# Tuning a nanobody against YchJ, swap by swap

The target was the UPF0225 protein YchJ from *Nitrosophilus labii*.

Target sequence: MAPDALTLMKSRYCAYATGKVHYIIKTTHPDNSDYTEDTKRWKEDIALFCKNTDFLKLTVLQFIDGKEEAYVTFSAILSSGELKEKSRFLKKDGKWLYVDGEFN

Starting nanobody, numbered sequentially rather than by an antibody scheme: QVQLQESGGGLVQAGGSLRLSCAASGSILSYRASGWYRQAPGKQRELLASISRNGKTKYADSVKDRFTISRDNAKNTVYLQINSLKPEDTAVYYCNSGIRVFSRISLPYWGQGTQVTVSS

Backbone model:
């Protein structure tokens, strides 16, 4: 498991880029508003996204670390355009998980 | 196969309101996030509002006080209420449905769009 939220964010970016669908679900916090225990459709949708998207560049703009809550602001250049986000991460049972992000 | 159809656009005077609808075949919208975008001529498509699978909404700052996204799961339809319309709101409005990649709705389920034209 990732040692901090920055490492987790980078690993999730790589997981999207390489189609590691199970990793995205495994690293999503239950408080995420799209979280579902019925993962079959969720996996299919992630796989479709990964198949149709190239990941071109990642730039980390800010990392605000913490013991139980952390934030990473980044810019990603995808084949579908630029994605800029301040992502929020929470620690659950000793593991960093992605919760949500803000329009930046 | 998912198909999305936008409707509810039209010509409206400045200050007016419209309710845009995005109907989908099947029950697919209840399992996914959905969003509304617009594209004016010569501009890039911009995200206006999103609604998550569990109903959480988010808005672009430019529209948050005037636009409201909602979803009716029984009708498999997502709505965008657009109030206090200005000429600069003139655009083709699109709905999109998919998963969130980070905070953005990403995926191939787009409608063909509905035109909103705001006269001064």
């Amino acid at each position: 498991m990732a040692p901090d939220a920055l490492t987790l964010m980078k690993s999730r970016y790589c997981a999207y880029a390489t189609g590691k669908v199970h990793y995205i679900i495994k690293t999503t916090h239950p408080d995420n508003s799209d979280y579902t225990e019925d993962t079959k459709r969720w996996k299919e949708d992630i796989a479709l996204f990964c198949k149709n998207t190239d990941f071109l560049k990642l730039t980390v703009l800010q990392f605000i670390d913490g013991k139980e809550e952390a934030y990473v602001t980044f810019s990603a250049i995808l084949s579908s355009g630029e994605l800029k986000e301040k992502s929020r991460f929470l620690k659950k049972d000793g593991k960093w998980l992605y919760v949500d992000g803000e329009f930046n | 196969q998912v198909q999305l159809q936008e409707s509810g656009g039209g010509l409206v005077q400045a200050g007016g309101s419209l309710r845009l609808s995005c109907a989908a075949s099947g029950s697919i919208l209840s399992y996914r996030a959905s969003g509304w975008y617009r594209q004016a001529p010569g501009k890039q498509r911009e995200l206006l509002a999103s609604i998550s699978r569990n109903g959480k909404t988010k808005y672009a700052d430019s529209v948050k006080d005037r636009f409201t996204i909602s979803r009716d799961n029984a009708k498999n339809t997502v709505y965008l209420q657009i109030n206090s319309l200005k000429p600069e709101d003139t655009a083709v409005y699109y709905c999109n449905s998919g998963i969130r990649v980070f905070s953005r709705i990403s995926l191939p389920y787009w409608g063909q769009g509905t035109q909103v034209t705001v006269s001064s």

Every structure and outcome here came from a model's prediction, not from an experiment.

## Round 1: Position 28

The short version for swapping the nanobody's isoleucine 28 to aspartate: predicted binding went up. Neither residue kept steady contact with the target from this spot in CDR1, and the small shifts elsewhere did not explain the gain. The variant became the incumbent, carrying Asp28 forward.

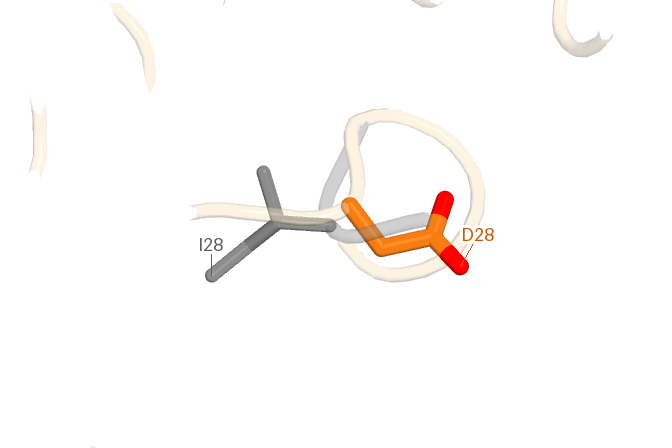
Isoleucine 28 to aspartate, with the old side chain in gray and the new in orange; target residues are blue in the close-ups, though none lies near enough to be drawn here. Each close-up shows one of several predicted models, with close polar atoms joined by dashes; a bond that most other predictions lack is treated as absent in the text.

## Round 2: Positions 31 and 102

With tyrosine 31 to serine and phenylalanine 102 to proline, affinity was estimated to be far lower than the incumbent's. The model could not place this variant reliably.

In CDR1, Tyr31 had rested against the target's Arg41. In CDR3, Phe102 had nestled among the target's Tyr16, Phe74, Leu83 and Glu85, with a backbone hydrogen bond to Tyr98. The swaps removed both aromatic rings, and proline also lacks a backbone NH, but their effects could not be separated.

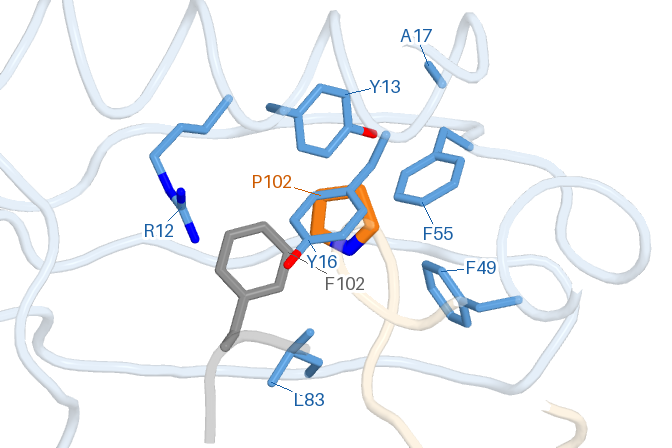
Phenylalanine 102 to proline, with the variant laid onto the earlier pose near the target's Tyr13, Tyr16, Phe49 and Leu83.

## Round 3: Position 54

If I had to sum up the prediction for asparagine 54 to threonine in a word, it would be "worse". Asn54, in CDR2, had lain against the target's loop residue Ser33 and bonded to its backbone through both side chain and main chain. Threonine kept the side-chain hydrogen bond but lost the main-chain one and the packing. Its branch close to the backbone may have suited this turn poorly.

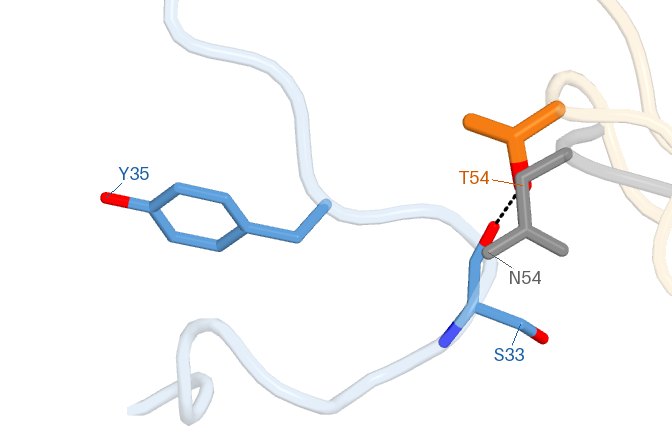
Asparagine 54 to threonine beside the target's Ser33 and Tyr35.

## Round 4: Position 101

In brief, valine 101 to tyrosine sent predicted binding downward. Val101, in CDR3, had packed against the target's helical residues Tyr16 and Phe49. Tyrosine kept both and also reached Leu78 and Leu83. Touching more of the target did not help, perhaps because the space suited a compact side chain.

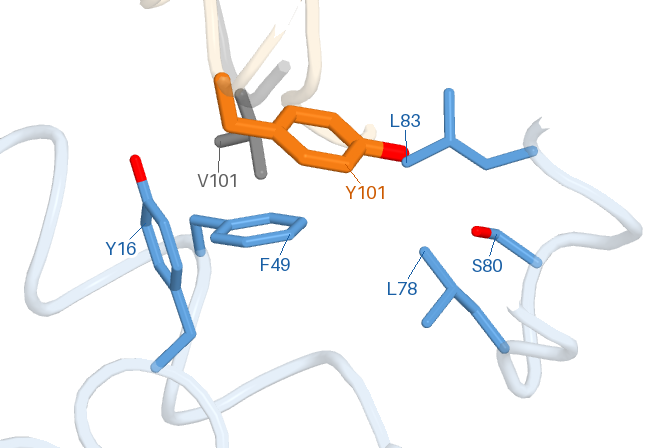
Valine 101 to tyrosine among the target's Tyr16, Phe49, Leu78 and Leu83.

## Round 5: Positions 53 and 54

The variant combining arginine 53 to glutamine with asparagine 54 to threonine had an estimated affinity far below the incumbent's. No dependable pose emerged.

Arg53, in CDR2, had hydrogen-bonded to the target's Asp34 and Tyr35 and leaned on Thr36, while the neighboring Asn54 held the target's Ser33. Thr54 alone had cost less, so losing the arginine probably added to the damage, loosening CDR2 along this whole loop.

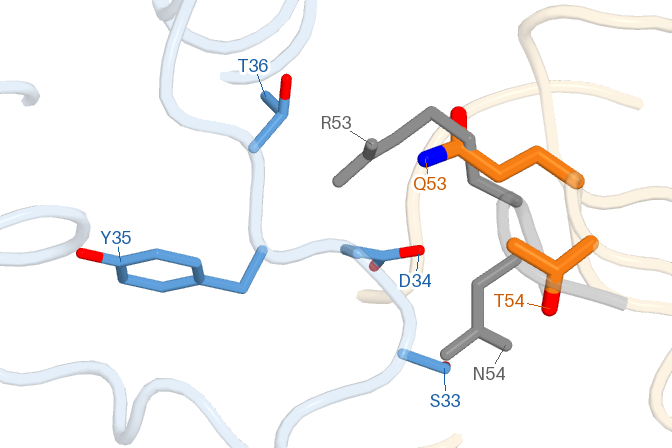
Arginine 53 to glutamine and asparagine 54 to threonine along the target's Ser33, Asp34, Tyr35 and Thr36.

## Round 6: Position 106

My one-word verdict on the prediction for serine 106 to alanine would be "neutral". Both small side chains sat against the target's Phe49 from this CDR3 position, suggesting that serine's hydroxyl contributed little. The incumbent kept its serine.

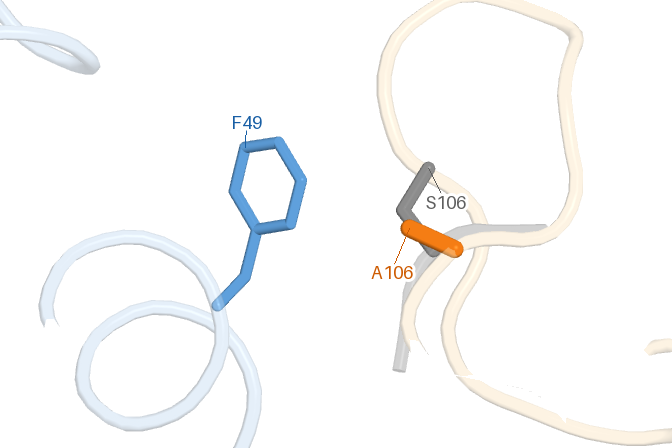
Serine 106 to alanine next to the target's Phe49.

## Round 7: Positions 52 and 106

The summary for serine 52 to arginine plus serine 106 to leucine: predicted binding fell sharply. The variant's placement on the target was uncertain.

Ser52, in CDR2, had been tucked against the target's Ser33 and hydrogen-bonded to it, while Ser106 had touched the target's Phe49. Both swaps put a much larger residue in a close-fitting spot, so crowding at either was plausible.

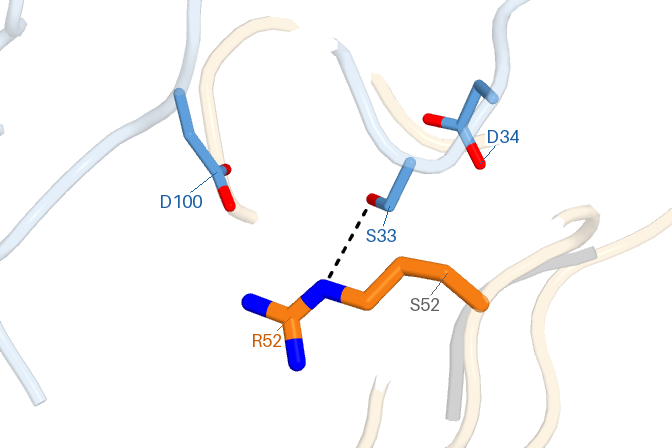
Serine 52 to arginine near the target's Ser33, Asp34 and Asp100.

## Round 8: Position 108

For proline 108 to valine, estimated affinity came in below the incumbent's. Pro108, in CDR3, had only grazed the target's Asn52, and valine made no lasting contact. So small a change at the interface hardly explained the result. Proline's rigid ring may have helped hold the loop in shape.

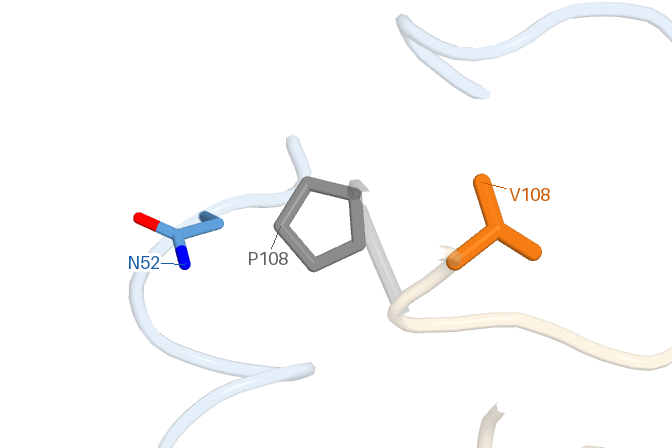
Proline 108 to valine near the target's Asn52.

## Round 9: Positions 31 and 103

Summed up in a word, the forecast for tyrosine 31 to isoleucine with serine 103 to glycine was "worse". Isoleucine still met the target's Arg41, as tyrosine had.

In CDR3, Ser103 had hydrogen-bonded to the target's strand residue Glu85 through both backbone and side chain, and had packed against the target's Glu85 and Phe103. Glycine retained only the backbone bond, and the nanobody's Phe102 slipped off Glu85. Those losses could account for the drop, though Ile31 may have contributed.

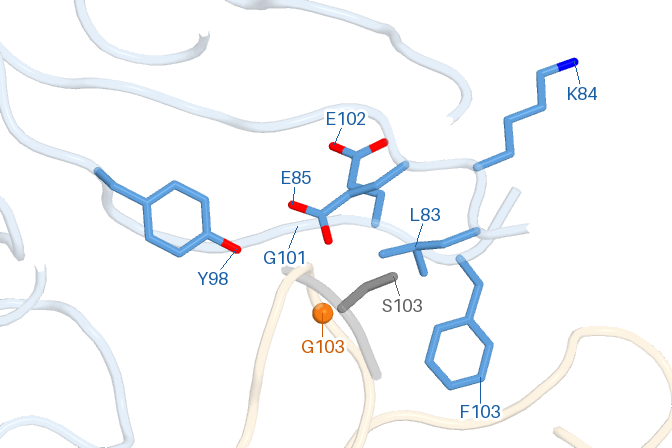
Serine 103 to glycine near the target's Lys84, Glu85, Tyr98 and Phe103.

## Round 10: Position 102

The bottom line on phenylalanine 102 to arginine: predicted binding dropped steeply. The model found no convincing pose. Phenylalanine had occupied a largely hydrophobic pocket involving the target's Tyr16, Phe74 and Leu83. A flexible, charged side chain was probably a poor substitute for the ring, even with the target's acidic Glu85 nearby. This single swap marked position 102 as a likely anchor.

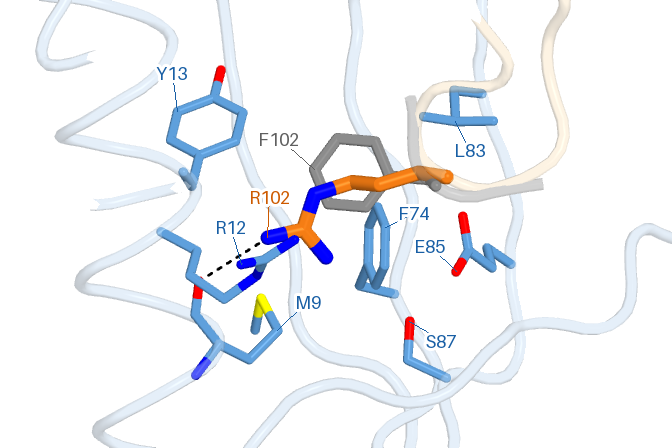
Phenylalanine 102 to arginine among the target's Tyr13, Phe74, Leu83 and Glu85.

## Round 11: Positions 31 and 58

Pairing tyrosine 31 to isoleucine with lysine 58 to asparagine gave a lower estimated affinity than the incumbent's. Ile31 again preserved the contact with the target's Arg41. In CDR2, Lys58 had touched the target's Phe103 and hydrogen-bonded to the backbone of its Gly101. The shorter asparagine kept only the packing.

Lost reach was one possible cause. However, Ile31 had now appeared in two variants with weaker predictions and never alone, so it also remained a suspect.

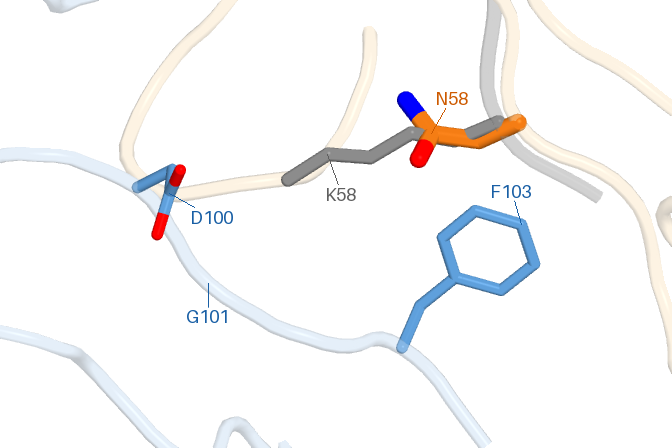
Lysine 58 to asparagine near the target's Asp100, Gly101 and Phe103.

## Round 12: Position 100

One word for the modelled effect of arginine 100 to serine would be "worse". The nanobody's Arg100, in CDR3, had formed a salt bridge with the target's Asp34. Serine managed a hydrogen bond to the same residue, but a neutral hydroxyl apparently could not replace a positive charge opposite that carboxylate.

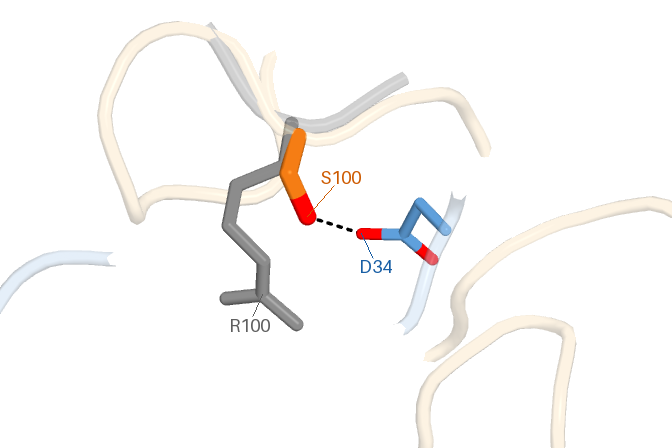
Arginine 100 to serine facing the target's Asp34.

## Round 13: Positions 59 and 102

In summary, tyrosine 59 to tryptophan together with phenylalanine 102 to tryptophan moved predicted binding upward. Tyr59, in CDR2, had only brushed the target's Phe103, and Trp59 had no consistent partner.

Trp102 kept phenylalanine's packing against the target's Tyr16, Phe74, Leu83 and Glu85, extended to Tyr13 and Phe55, and lay against Tyr98 in place of the earlier backbone hydrogen bond. Elsewhere, the nanobody's Arg32 lost its salt bridge to the target's Asp45.

A broader ring filling an aromatic pocket seemed the likelier source of the gain, though neither swap was tested alone. Both passed into the new incumbent.

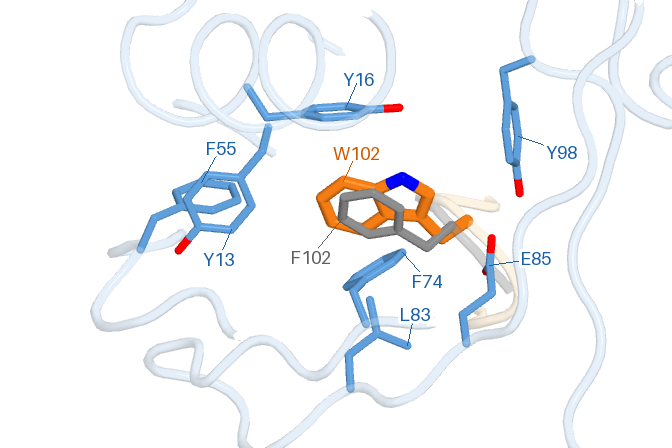
Phenylalanine 102 to tryptophan among the target's Tyr13, Tyr16, Phe55, Phe74, Leu83, Glu85 and Tyr98.

## Round 14: Position 104

The arginine 104 to tryptophan variant was estimated to bind less tightly than the incumbent. Arg104, in CDR3, had hydrogen-bonded to the target's Ser80 and the backbone of Glu82 while lying against Leu83. Tryptophan kept only the Leu83 contact, and the nanobody's Leu107 came away from the target's Phe49. The bulky ring may have disturbed the loop, outweighing polar contacts gained in CDR1 and CDR2.

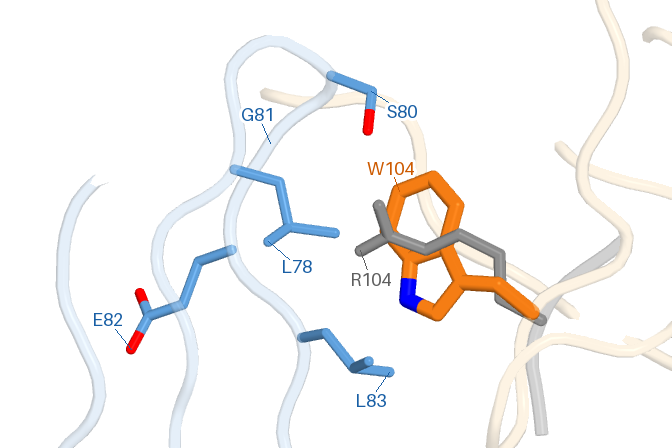
Arginine 104 to tryptophan beside the target's Ser80, Glu82 and Leu83.

## Round 15: Position 101

If I had to sum up valine 101 to leucine, the prediction would be "much worse". Leucine kept valine's contacts with the target's Tyr16 and Phe49 and added Leu83, but the nanobody's adjacent Trp102 lost touch with the target's Phe55.

As with tyrosine in round 4, a larger residue reached further and fared worse. It may have nudged the anchor out of position, although the contacts did not explain why the penalty was so large.

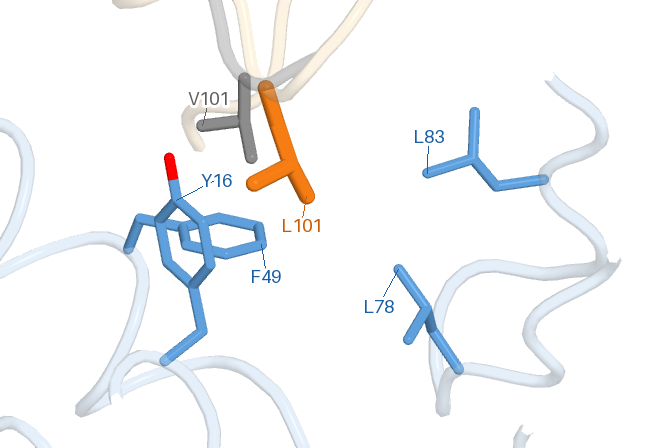
Valine 101 to leucine among the target's Tyr16, Phe49, Leu78 and Leu83.

## Round 16: Position 106

The short version for serine 106 to glycine: predicted binding rose. Serine had pressed against the target's Phe49, which glycine hardly touched. Meanwhile, the nanobody's Ile99 gained contact with Phe49, and its Arg32 recovered the salt bridge to the target's Asp45. The nanobody's Ser103 traded its side-chain bond to the target's Glu85 for one to the backbone of Lys84.

Since alanine had been neutral, removing the side chain entirely may have given CDR3 the room or flexibility to settle. Gly106 joined the incumbent.

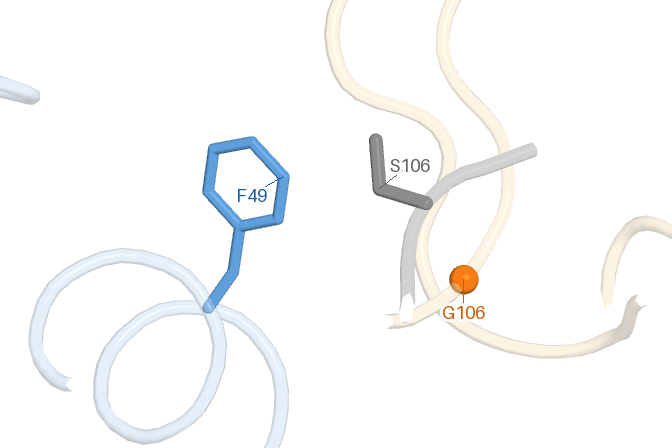
Serine 106 to glycine next to the target's Phe49.

## Round 17: Position 104

With arginine 104 to asparagine, estimated affinity stayed close to the incumbent's. Arginine's hydrogen bond to the backbone of the target's Glu82 disappeared, and asparagine merely skimmed Phe49, Ser80 and Leu83. That bond therefore looked dispensable, suggesting that tryptophan's trouble in round 14 had more to do with its bulk or hydrophobicity. The incumbent retained Arg104.

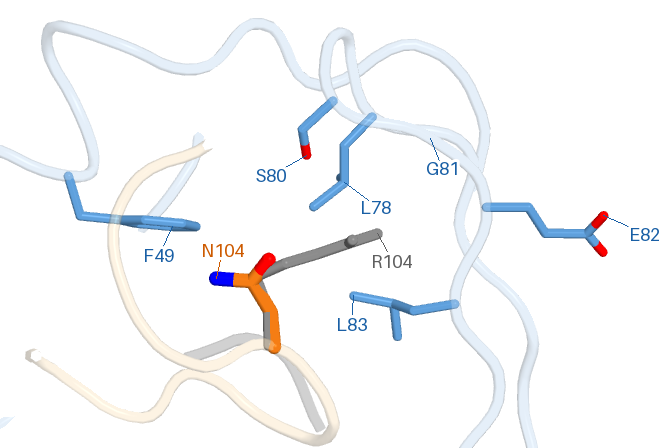
Arginine 104 to asparagine near the target's Phe49, Ser80, Glu82 and Leu83.

## Round 18: Positions 56 and 108

Put briefly, my reading of the prediction for lysine 56 to asparagine plus proline 108 to leucine was "much worse". In CDR2, asparagine still touched the target's Ser33 but gave up lysine's salt bridge to the target's Asp100.

Pro108 had rested on the target's Ser80, whereas leucine met Asp45, Leu48 and Phe49. The nanobody's Leu107 left the target's Phe49, and its Tyr109 lost a hydrogen bond to the target's Asn52. This suggested a rearranged CDR3, consistent with a shaping role for proline, but the lost salt bridge could have mattered as well.

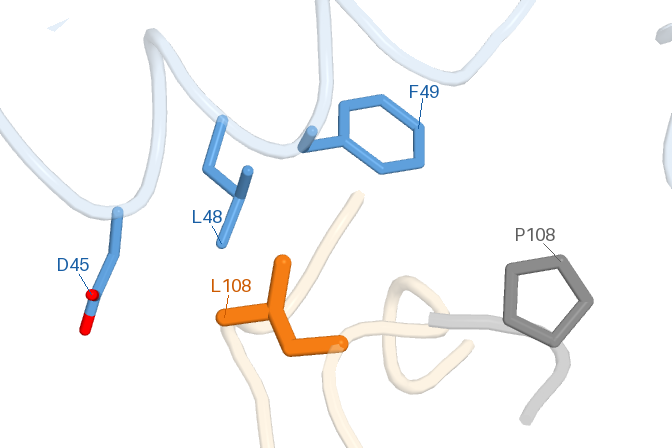
Proline 108 to leucine, with the old binder laid onto the new pose near the target's Asp45, Leu48 and Phe49.

## The final design

The best design overall was the incumbent from round 16, carrying Asp28, Trp59, Trp102 and Gly106. Its interface was modelled with confidence, and its predicted binding was far better than the starting nanobody's.

Final sequence: QVQLQESGGGLVQAGGSLRLSCAASGSDLSYRASGWYRQAPGKQRELLASISRNGKTKWADSVKDRFTISRDNAKNTVYLQINSLKPEDTAVYYCNSGIRVWSRIGLPYWGQGTQVTVSS

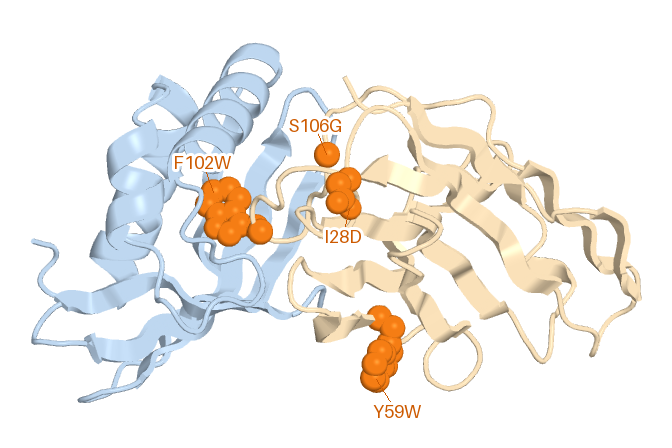
The whole final complex, with the target in pale blue, the binder in pale orange and the side chains that differ from the start as orange spheres.

## What this target wants from a binder

Above all, the predictions favored a large aromatic residue at nanobody position 102, in the pocket lined by the target's Tyr13, Tyr16, Phe74, Leu83 and Tyr98. Around that anchor they preferred compact side chains: Val101 against the target's Tyr16 and Phe49, and glycine at 106. Pro108 seemed useful for loop shape, and Ser103 bonded to the target's strand at Lys84 and Glu85.

The target's loop from Ser33 to Thr36 called for polar partners. The nanobody's Asn54 and Arg100 each had support from a single swap, with less direct evidence for Ser52 and Arg53. The favored designs also kept the nanobody's Tyr31 on the target's Arg41, Arg32 opposite Asp45, Lys56 opposite Asp100 and Lys58 reaching Gly101, though none was tested alone. Asp28 helped for reasons the contacts did not reveal.

The predictions argued against arginine or, less certainly, proline in the anchor pocket, larger residues at 101, tryptophan at 104, and giving up the charge at 100. Extra contact alone was a poor guide, since both larger residues at 101 touched more of the target and lowered predicted binding.